# Fitting a minibinder to microsporidian ferritin

A lone tryptophan, the only one in this ferritin sequence from Microsporidia, marks one end of the binding site. From there the surface runs along helices lined with leucines and small polar side chains to a loop bearing arginine and glutamate. The binder is a 71-residue miniprotein built from strands and a helix.

Target sequence: MDPKTKQASSDEWNVEAGLLLSSQLLLEYNAYYFYSACAAHFSRSDVCLKGLASFFRKKSLDENAQAQKIIGFMNMRELDIEFRAIEAPDIKKYGKTSGVLKACKEFEQTVLSNISTISEIARKAGDGAIVQFLEDFIAEQVRSISELSDLCANCARCGDGGVGLFLFDQSLISQH

Starting binder: DSNVKEKELARLVTPLGNTVRVADLEKDGQKFLAIALPGGLIVLSVPAEKLDPDQVEFFKQVARIIHKYMD

Predicted complex (target, then binder):
């Protein structure tokens, strides 16, 4: 292969990889901000569901850590990083606690689909480093979706109010 | 779904002739932007009245890349 032809192909792929990973970075920051809003909501004195507040605070911090990993990898690969506007969270549109948890699960399923798509594109482009880098993200999404699925089931079992919701919330505290 | 209303805002033809659809979705009186891509789906949940042209262009670029590799 002509070195100039390989260099031009590598430059084109690096621009494309940068855009793809920047789109994933945006999803991580959207998740961070949404989970931060959930944590704040459940921490309100007139809501006071401290298990859910703690759960969502940890999820928010985990999403920020994932964002930092993407930035670090992109800088290591000398990819251009595009920072785009993140969505203002609107958790009220999902209704009660069970609706919020369902929305989180559905969002995490969308994130897994997007990571999987980026990984397949990287494989087709012959970029094994990106494929390997994304393996941990895929594994984390599977674990997170399973966790949220369990929470959805238990929240539905306990109900969205009264003693049932309180007991559901208390169960999240004791899992520490 | 009878509870979901869809209005297509834009239809983009990629260099390979495939279509990327950018559509309003309306559910329970709220409007959302949805981006449907060949070979995959990226859903941008942004109210239509808050569309940022630069952000829309960014997602169109991502969609073109996905289309290039995924058919």
């Amino acid at each position: 292969m002509d070195p100039k032809t390989k260099q031009a192909s590598s430059d084109e792929w690096n621009v494309e990889a940068g855009l793809l990973l920047s789109s994933q970075l945006l999803l991580e920051y959207n998740a961070y901000y949404f989970y931060s809003a959930c944590a704040a909501h459940f921490s309100r004195s007139d809501v006071c569901l401290k298990g859910l507040a703690s759960f969502f605070r940890k999820k928010s911090l985990d999403e920020n850590a994932q964002a930092q990993k993407i930035i670090g990898f992109m800088n290591m690969r000398e990819l251009d990083i595009e920072f785009r506007a993140i969505e203002a969270p609107d958790i009220k549109k999902y209704g009660k606690t069970s609706g919020v948890l369902k929305a989180c699960k559905e969002f995490e399923q969308t994130v897994l689909s997007n990571i999987s798509t980026i990984s397949e594109i990287a494989r087709k482009a012959g970029d094994g480093a990106i494929v390997q880098f994304l393996e941990d993200f895929i594994a984390e999404q599977v674990r997170s979706i399973s966790e949220l699925s369990d929470l959805c089931a238990n929240c539905a079992r306990c109900g969205d109010g009264g003693v049932g919701l309180f007991l559901f919330d208390q169960s999240l505290i004791s899992q520490h | 779904d009878s509870n979901v209303k869809e209005k297509e805002l834009a239809r983009l033809v990629t260099p390979l002739g495939n279509t990327v659809r950018v559509a309003d979705l309306e559910k329970d009186g709220q409007k959302f932007l949805a981006i449907a891509l060949p070979g995959g789906l990226i859903v941008l949940s942004v109210p239509a009245e808050k569309l940022d042209p630069d952000q829309v262009e960014f997602f169109k670029q991502v969609a073109r890349i996905i289309h290039k590799y995924m058919d």

All structures and binding outcomes here are computed, not measured. Each trial makes one or more replacements in the incumbent, the best design so far.

At the start, the binder's helix supplies most of the interface. Its Y69 lies against that tryptophan, target W13, while its K68 forms salt bridges with target E12 and E16. Binder F58, V62 and I65 gather around target L19.

## The strands and the helix face

Trial 1 combines A23I in strand 2 with Q30N in strand 3, and predicted binding is far stronger. Binder position 23 has no consistent target contact in either form, but the shorter amide at position 30 settles against target K93, where glutamine had no regular partner. The whole pose also shifts, bringing binder I42 against target S113 and N114, and binder V43 against target T110, at the cost of some helix contacts. Better seating of the strands may explain the gain, though neither replacement can be credited alone. Both are carried forward.

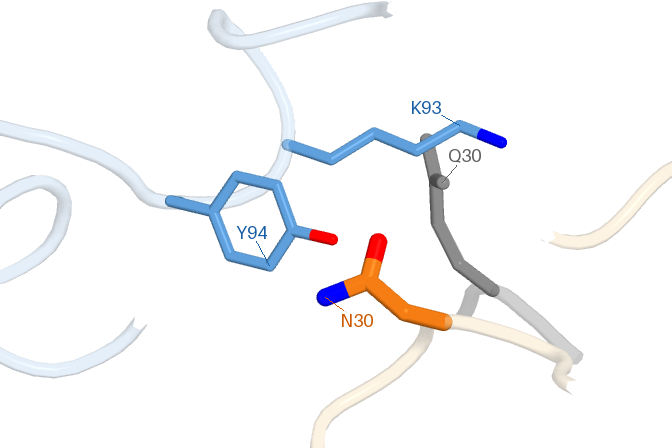
Q30N beside target K93 and Y94, with the old binder laid onto the new pose, the old side chain in gray, the new one in orange and target residues in blue. Each close-up shows one of several predicted models, with close polar atoms joined by dashes; some don't hold up in repeat predictions, and the text doesn't count them.

Trial 2 places F59Y and I65T in the helix and ranks far lower. In the incumbent, binder F59 rests on target L26, and binder I65 covers target E16, L19 and L20. The variant cannot be placed on the target with confidence, so its contacts are unknown. Both replacements add a hydroxyl where a nonpolar side chain meets leucine, which is a plausible cost.

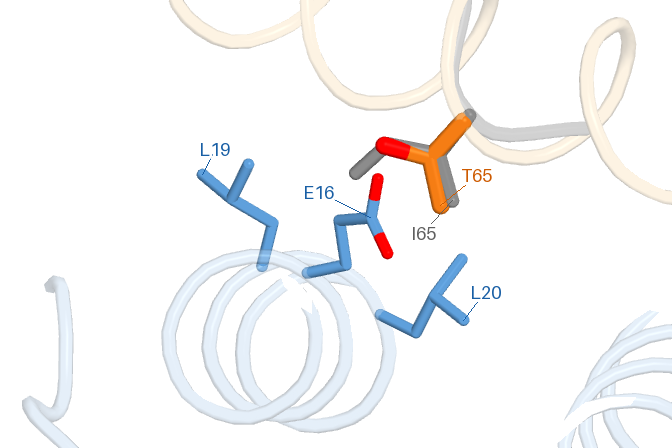
I65T with target E16, L19 and L20.

Trial 3, L41M in strand 4, leaves predicted binding about the same. The leucine only grazes target T110 and S113, and methionine only grazes T110. Exchanging similarly sized nonpolar side chains seems to matter little at so marginal a contact, and the incumbent stays.

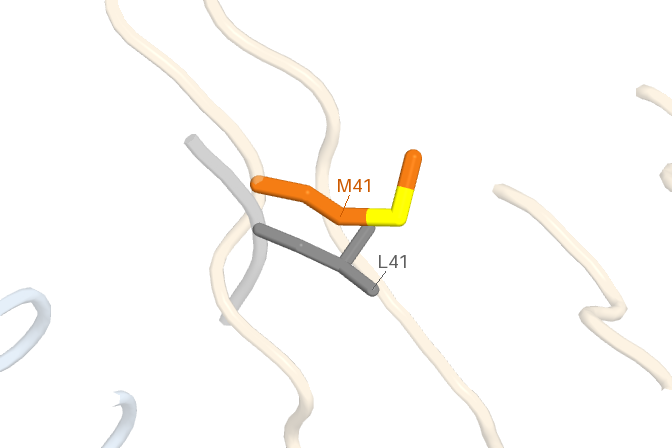
L41M, with no target residue close enough to be drawn.

Trial 4 pairs I42L in strand 4 with F58Y in the helix, for a large predicted loss. Binder residue 42 keeps target S113 but trades N114 for T117. At binder position 58, tyrosine hydrogen-bonds to the backbone of target L19 and S23, while giving up phenylalanine's packing against S22 and E82. New hydrogen bonds need not repay the cost of taking a hydroxyl out of water, although the altered branching at position 42 could also be responsible.

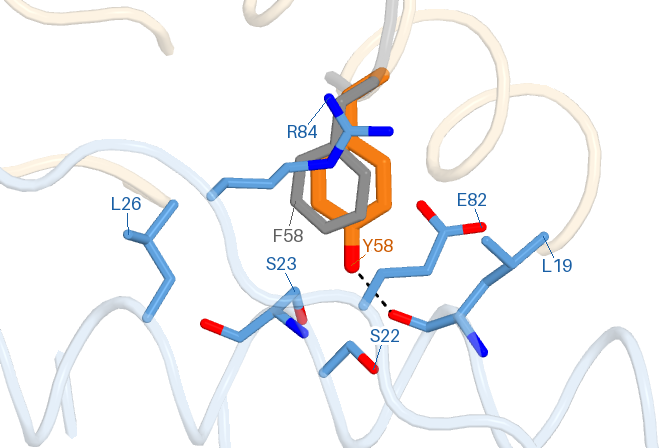
F58Y among target L19, S22, S23, L26, E82 and R84.

## Where the strands meet the target helices

Trial 5 introduces L37F in strand 3 and is predicted to stabilize the complex. Leucine hardly reaches target T117, whereas the larger ring packs against it. Elsewhere, binder L44 gains target N30, binder P47 takes over from V46 at target E87, and binder F58 regains target L19, though some packing on target S113 and I121 goes. The benefit may come from the extra reach or from this wider adjustment. F37 joins the incumbent.

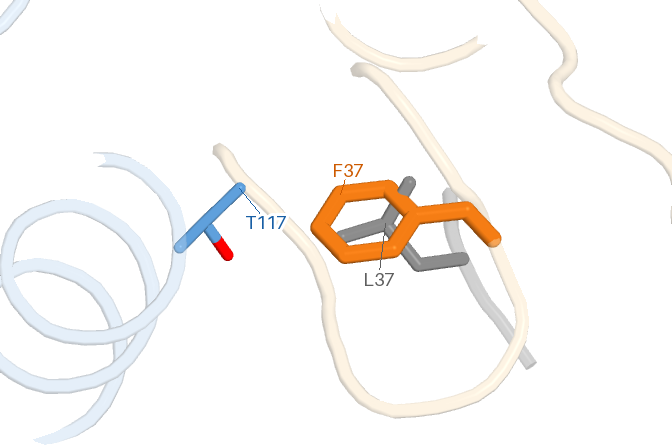
L37F next to target T117.

With L44K in strand 4, trial 6 has weaker predicted binding. Leucine contacts target L26 and N30, but lysine holds only L26, and binder Y69 also loses its packing against target K124. A charged tip is probably a poor match for this leucine-rich stretch of the target.

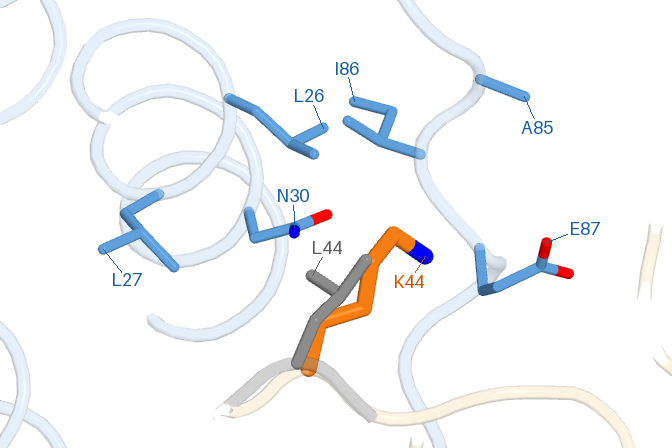
L44K with target L26, L27, N30, A85, I86 and E87.

Trial 7 makes the nearby replacement I42Q, and the predicted loss is large. Glutamine still lies against target N114, as isoleucine does, and even adds a hydrogen bond to it, while binder F58 loses touch with target L26. Because this replacement comes alone, it suggests that isoleucine's branched, nonpolar shape is worth more here than an extra polar contact.

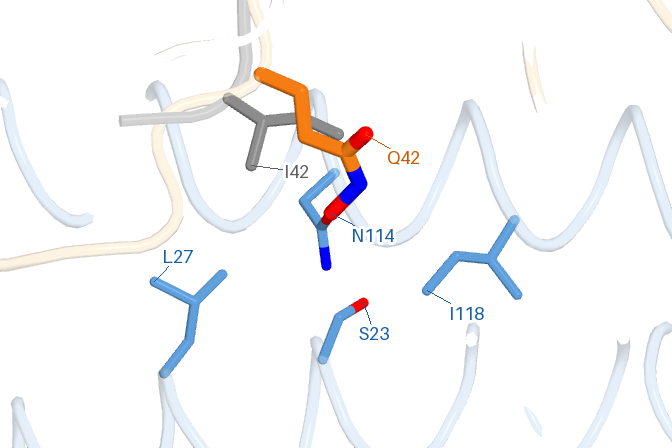
I42Q with target S23, L27, N114 and I118.

Trial 8, A10L in strand 1 plus S45A in strand 4, ranks about level with the incumbent. Binder position 10 has no lasting contact before or after, and position 45 merely brushes target E87 with or without its hydroxyl. Binder V43 slips off target T110 at no evident net cost. Neither replacement is kept.

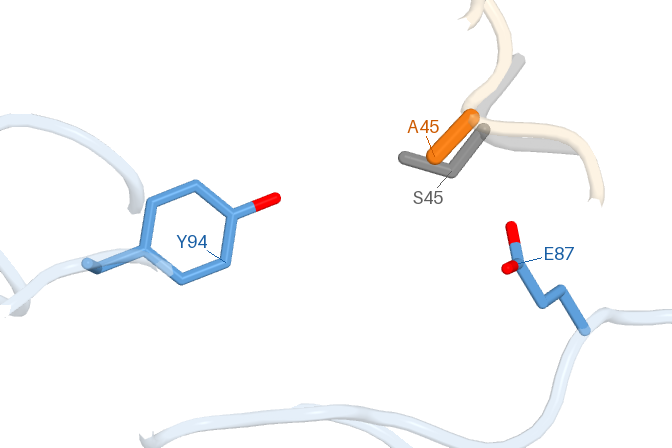
S45A near target E87 and Y94.

Trial 9 couples F37H in strand 3 with D54N in the helix, and predicted binding is much weaker. Histidine makes only glancing contact with target T117, and binder L44 comes away from target L26 and N30. Binder position 54 stays at the fringe of target R84. The more polar ring may pack less well, but removing a negative charge near an arginine could contribute too.

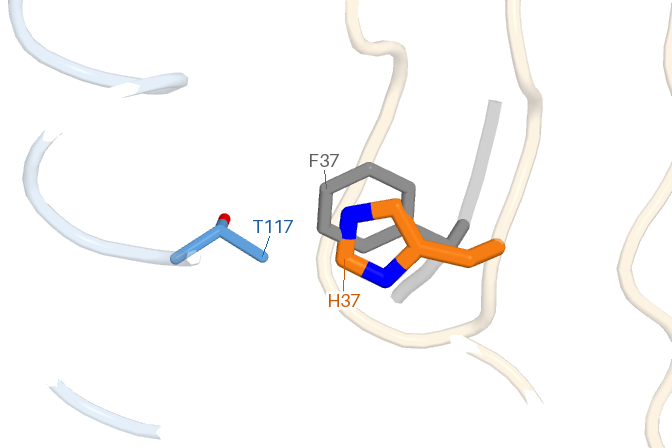
F37H beside target T117.

## The polar rim and the leucine patch

Trial 10, N30W in the binder's strand 3, ranks far below the incumbent. Tryptophan keeps the contact with target K93 and extends to D90, while binder L44 loses target N30. A bulky ring on this charged rim may disturb how the neighboring strand sits, even as it touches more of the target.

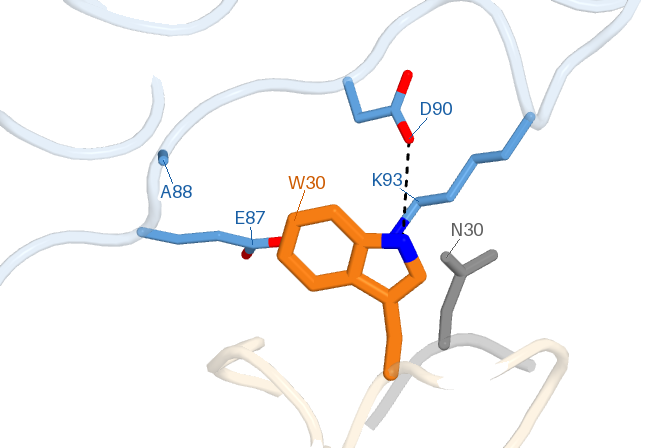
Binder N30W with target E87, A88, D90 and K93, the old binder laid onto the new pose.

Trial 11 makes two helix replacements, D54N and I65V, which together are predicted to destabilize the complex. Binder residue 54 again only skims target R84. Valine at position 65 retains target E16 and L20 but, being a carbon smaller, no longer reaches L19. Thinner coverage of the leucine patch is a reasonable explanation, although it cannot be separated from the lost charge.

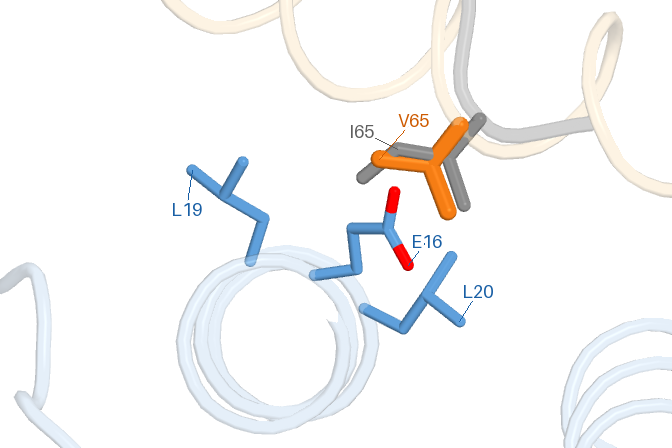
I65V against target E16, L19 and L20.

In trial 12, N30Q in strand 3 and V46H in strand 4 bring a predicted loss. The restored glutamine stays against target K93 and adds a hydrogen bond to Y94. Histidine, like valine, scarcely meets target E87, and binder L44 loses target N30. The result fits a preference for asparagine at binder position 30, but as in trial 1, a second replacement clouds the comparison.

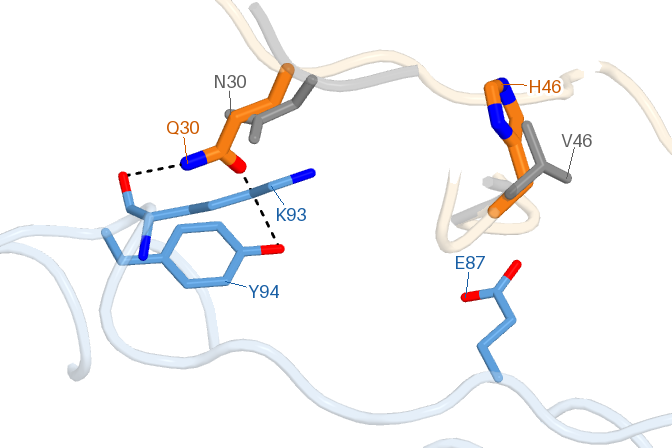
Binder N30Q and V46H with target E87, K93 and Y94.

Trial 13 joins F37Q in strand 3 to F58Y in the helix and ranks far lower. Glutamine largely withdraws from target T117. Tyrosine again hydrogen-bonds to the backbone of target L19 and S23, this time losing L26, while binder L44 and P47 shed packing contacts. Both designs containing F58Y fare poorly, which casts suspicion on the hydroxyl, though neither tests it alone.

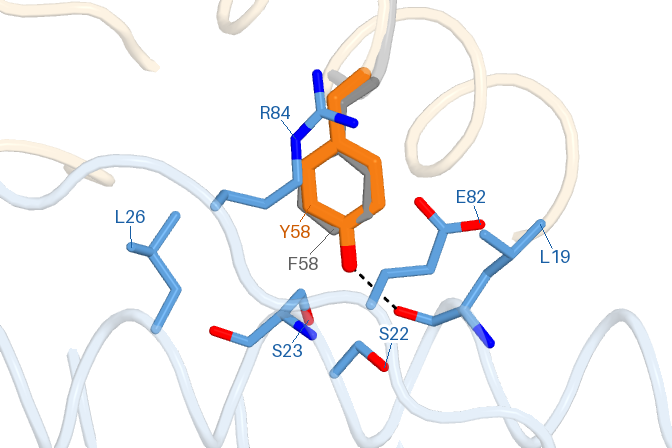
F58Y with target L19, S22, S23, L26, E82 and R84.

Predicted binding is far weaker in trial 14, which puts Q61Y and V62T in the helix. Tyrosine lies against target L19, which glutamine only brushes. Threonine, however, gives up valine's packing on target S23 and just grazes L20, and binder F58 and I66 lose target L26 and T117, respectively. Since threonine and valine are similar in shape, added polarity may be the problem, or the bulky tyrosine may nudge the helix out of place.

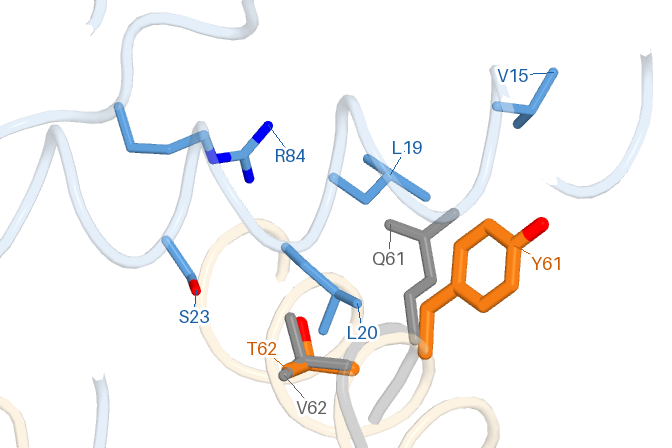
Q61Y and V62T with target V15, L19, L20, S23 and R84.

## Across the strands and along the target loop

Trial 15 combines D24K in strand 2 with F37L in strand 3, for a large predicted gain. Binder position 24 has no persistent target contact with either charge, and the restored leucine hardly reaches target T117. Elsewhere, binder N30 gains a hydrogen bond to the backbone of target K93, binder F32 meets target Y94, and binder V43 moves from target T110 to S113. Binder I42 and L44 release target N114 and L26, respectively. Both replacements are carried forward.

This design differs from the trial 1 design only by D24K, yet it outranks the trial 5 design, which had already surpassed that one. The comparison points to the charge reversal as the source of the gain. Direct contacts do not explain it, so an effect on the binder's conformation or on longer-range electrostatics is only a possibility.

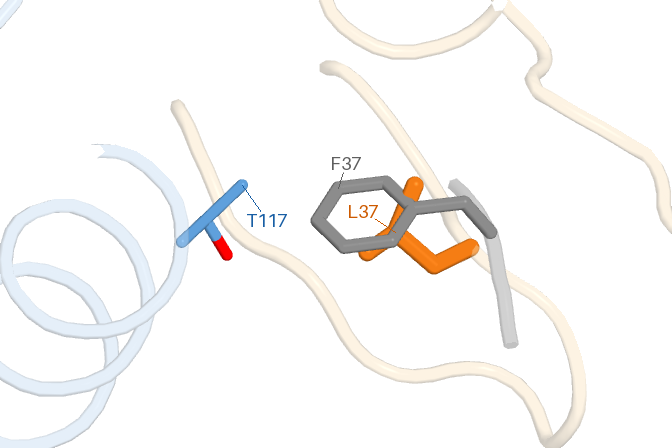
F37L next to target T117.

Trial 16, Q55L in the helix, makes no appreciable difference to predicted binding. Glutamine hydrogen-bonds to target R84 and the backbone of A85, whereas leucine simply leans on R84. New contacts from binder V43 to target N114, and from the backbone of binder K50 to target E87, may help offset the lost bonds. The incumbent keeps Q55.

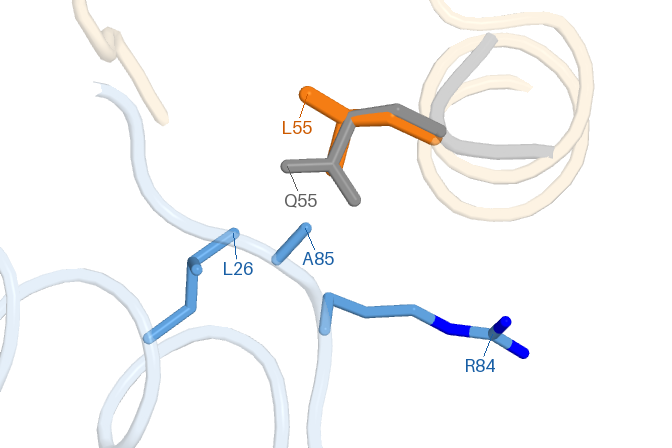
Q55L with target L26, R84 and A85.

Trial 17 sets V43Q in strand 4 alongside I66W in the helix and is predicted to destabilize the complex greatly. Glutamine leaves valine's seat on target S113 and only skims T110 and N114. Tryptophan keeps isoleucine's partners, target T117 and I121, but contacts fall away at both ends of the site, including binder F32 on target Y94 and the packing of binder Y69 on target K124. One or both larger side chains may be propping the surfaces apart.

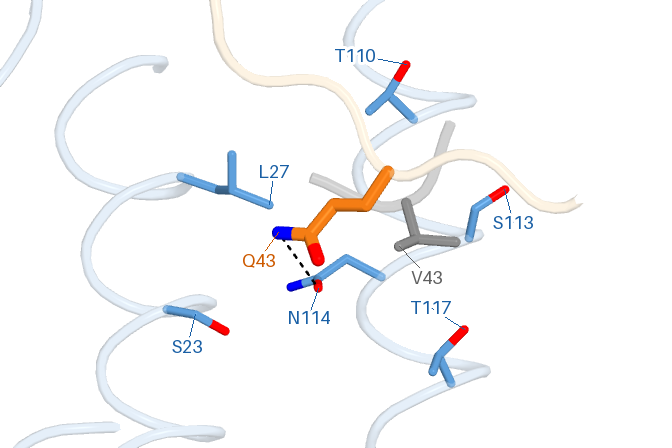
V43Q with target S23, L27, T110, S113, N114 and T117.

## What this ferritin surface asks of a binder

The best design overall comes from trial 15. It carries A23I, D24K and Q30N, ranks far above the start and has a confidently predicted interface.

Final binder: DSNVKEKELARLVTPLGNTVRVIKLEKDGNKFLAIALPGGLIVLSVPAEKLDPDQVEFFKQVARIIHKYMD

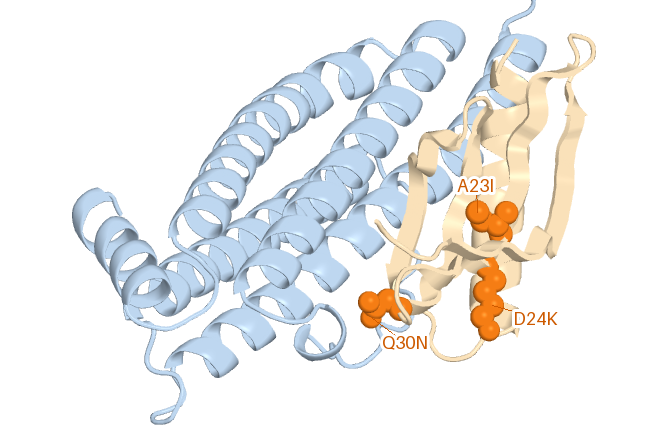
The whole final complex, with the target in pale blue, the binder in pale orange and side chains that differ from the start as orange spheres.

The predictions favor a nonpolar helix face, with binder F58, V62 and I65 covering the region of target L19, L20 and S23, and binder I66 on target T117 and I121. Designs that add hydroxyls to this face or change its side-chain sizes rank lower, although all involve paired replacements. Binder K68 supplies a positive charge for target E12 and E16, and binder Y69 an aromatic ring for target W13, but neither is varied.

On the strands, the predictions favor medium-sized nonpolar side chains at binder positions 42 to 44, with the clearest warnings against glutamine at 42 and lysine at 44. Near target K93 and Y94, they prefer a compact asparagine to tryptophan at binder position 30. Away from direct contact, lysine is favored over aspartate at position 24. Position 37 carries leucine or phenylalanine in every incumbent, while position 41 tolerates methionine and position 55 leucine. Above all, the predictions favor preserving nonpolar fit over trading it for an extra hydrogen bond.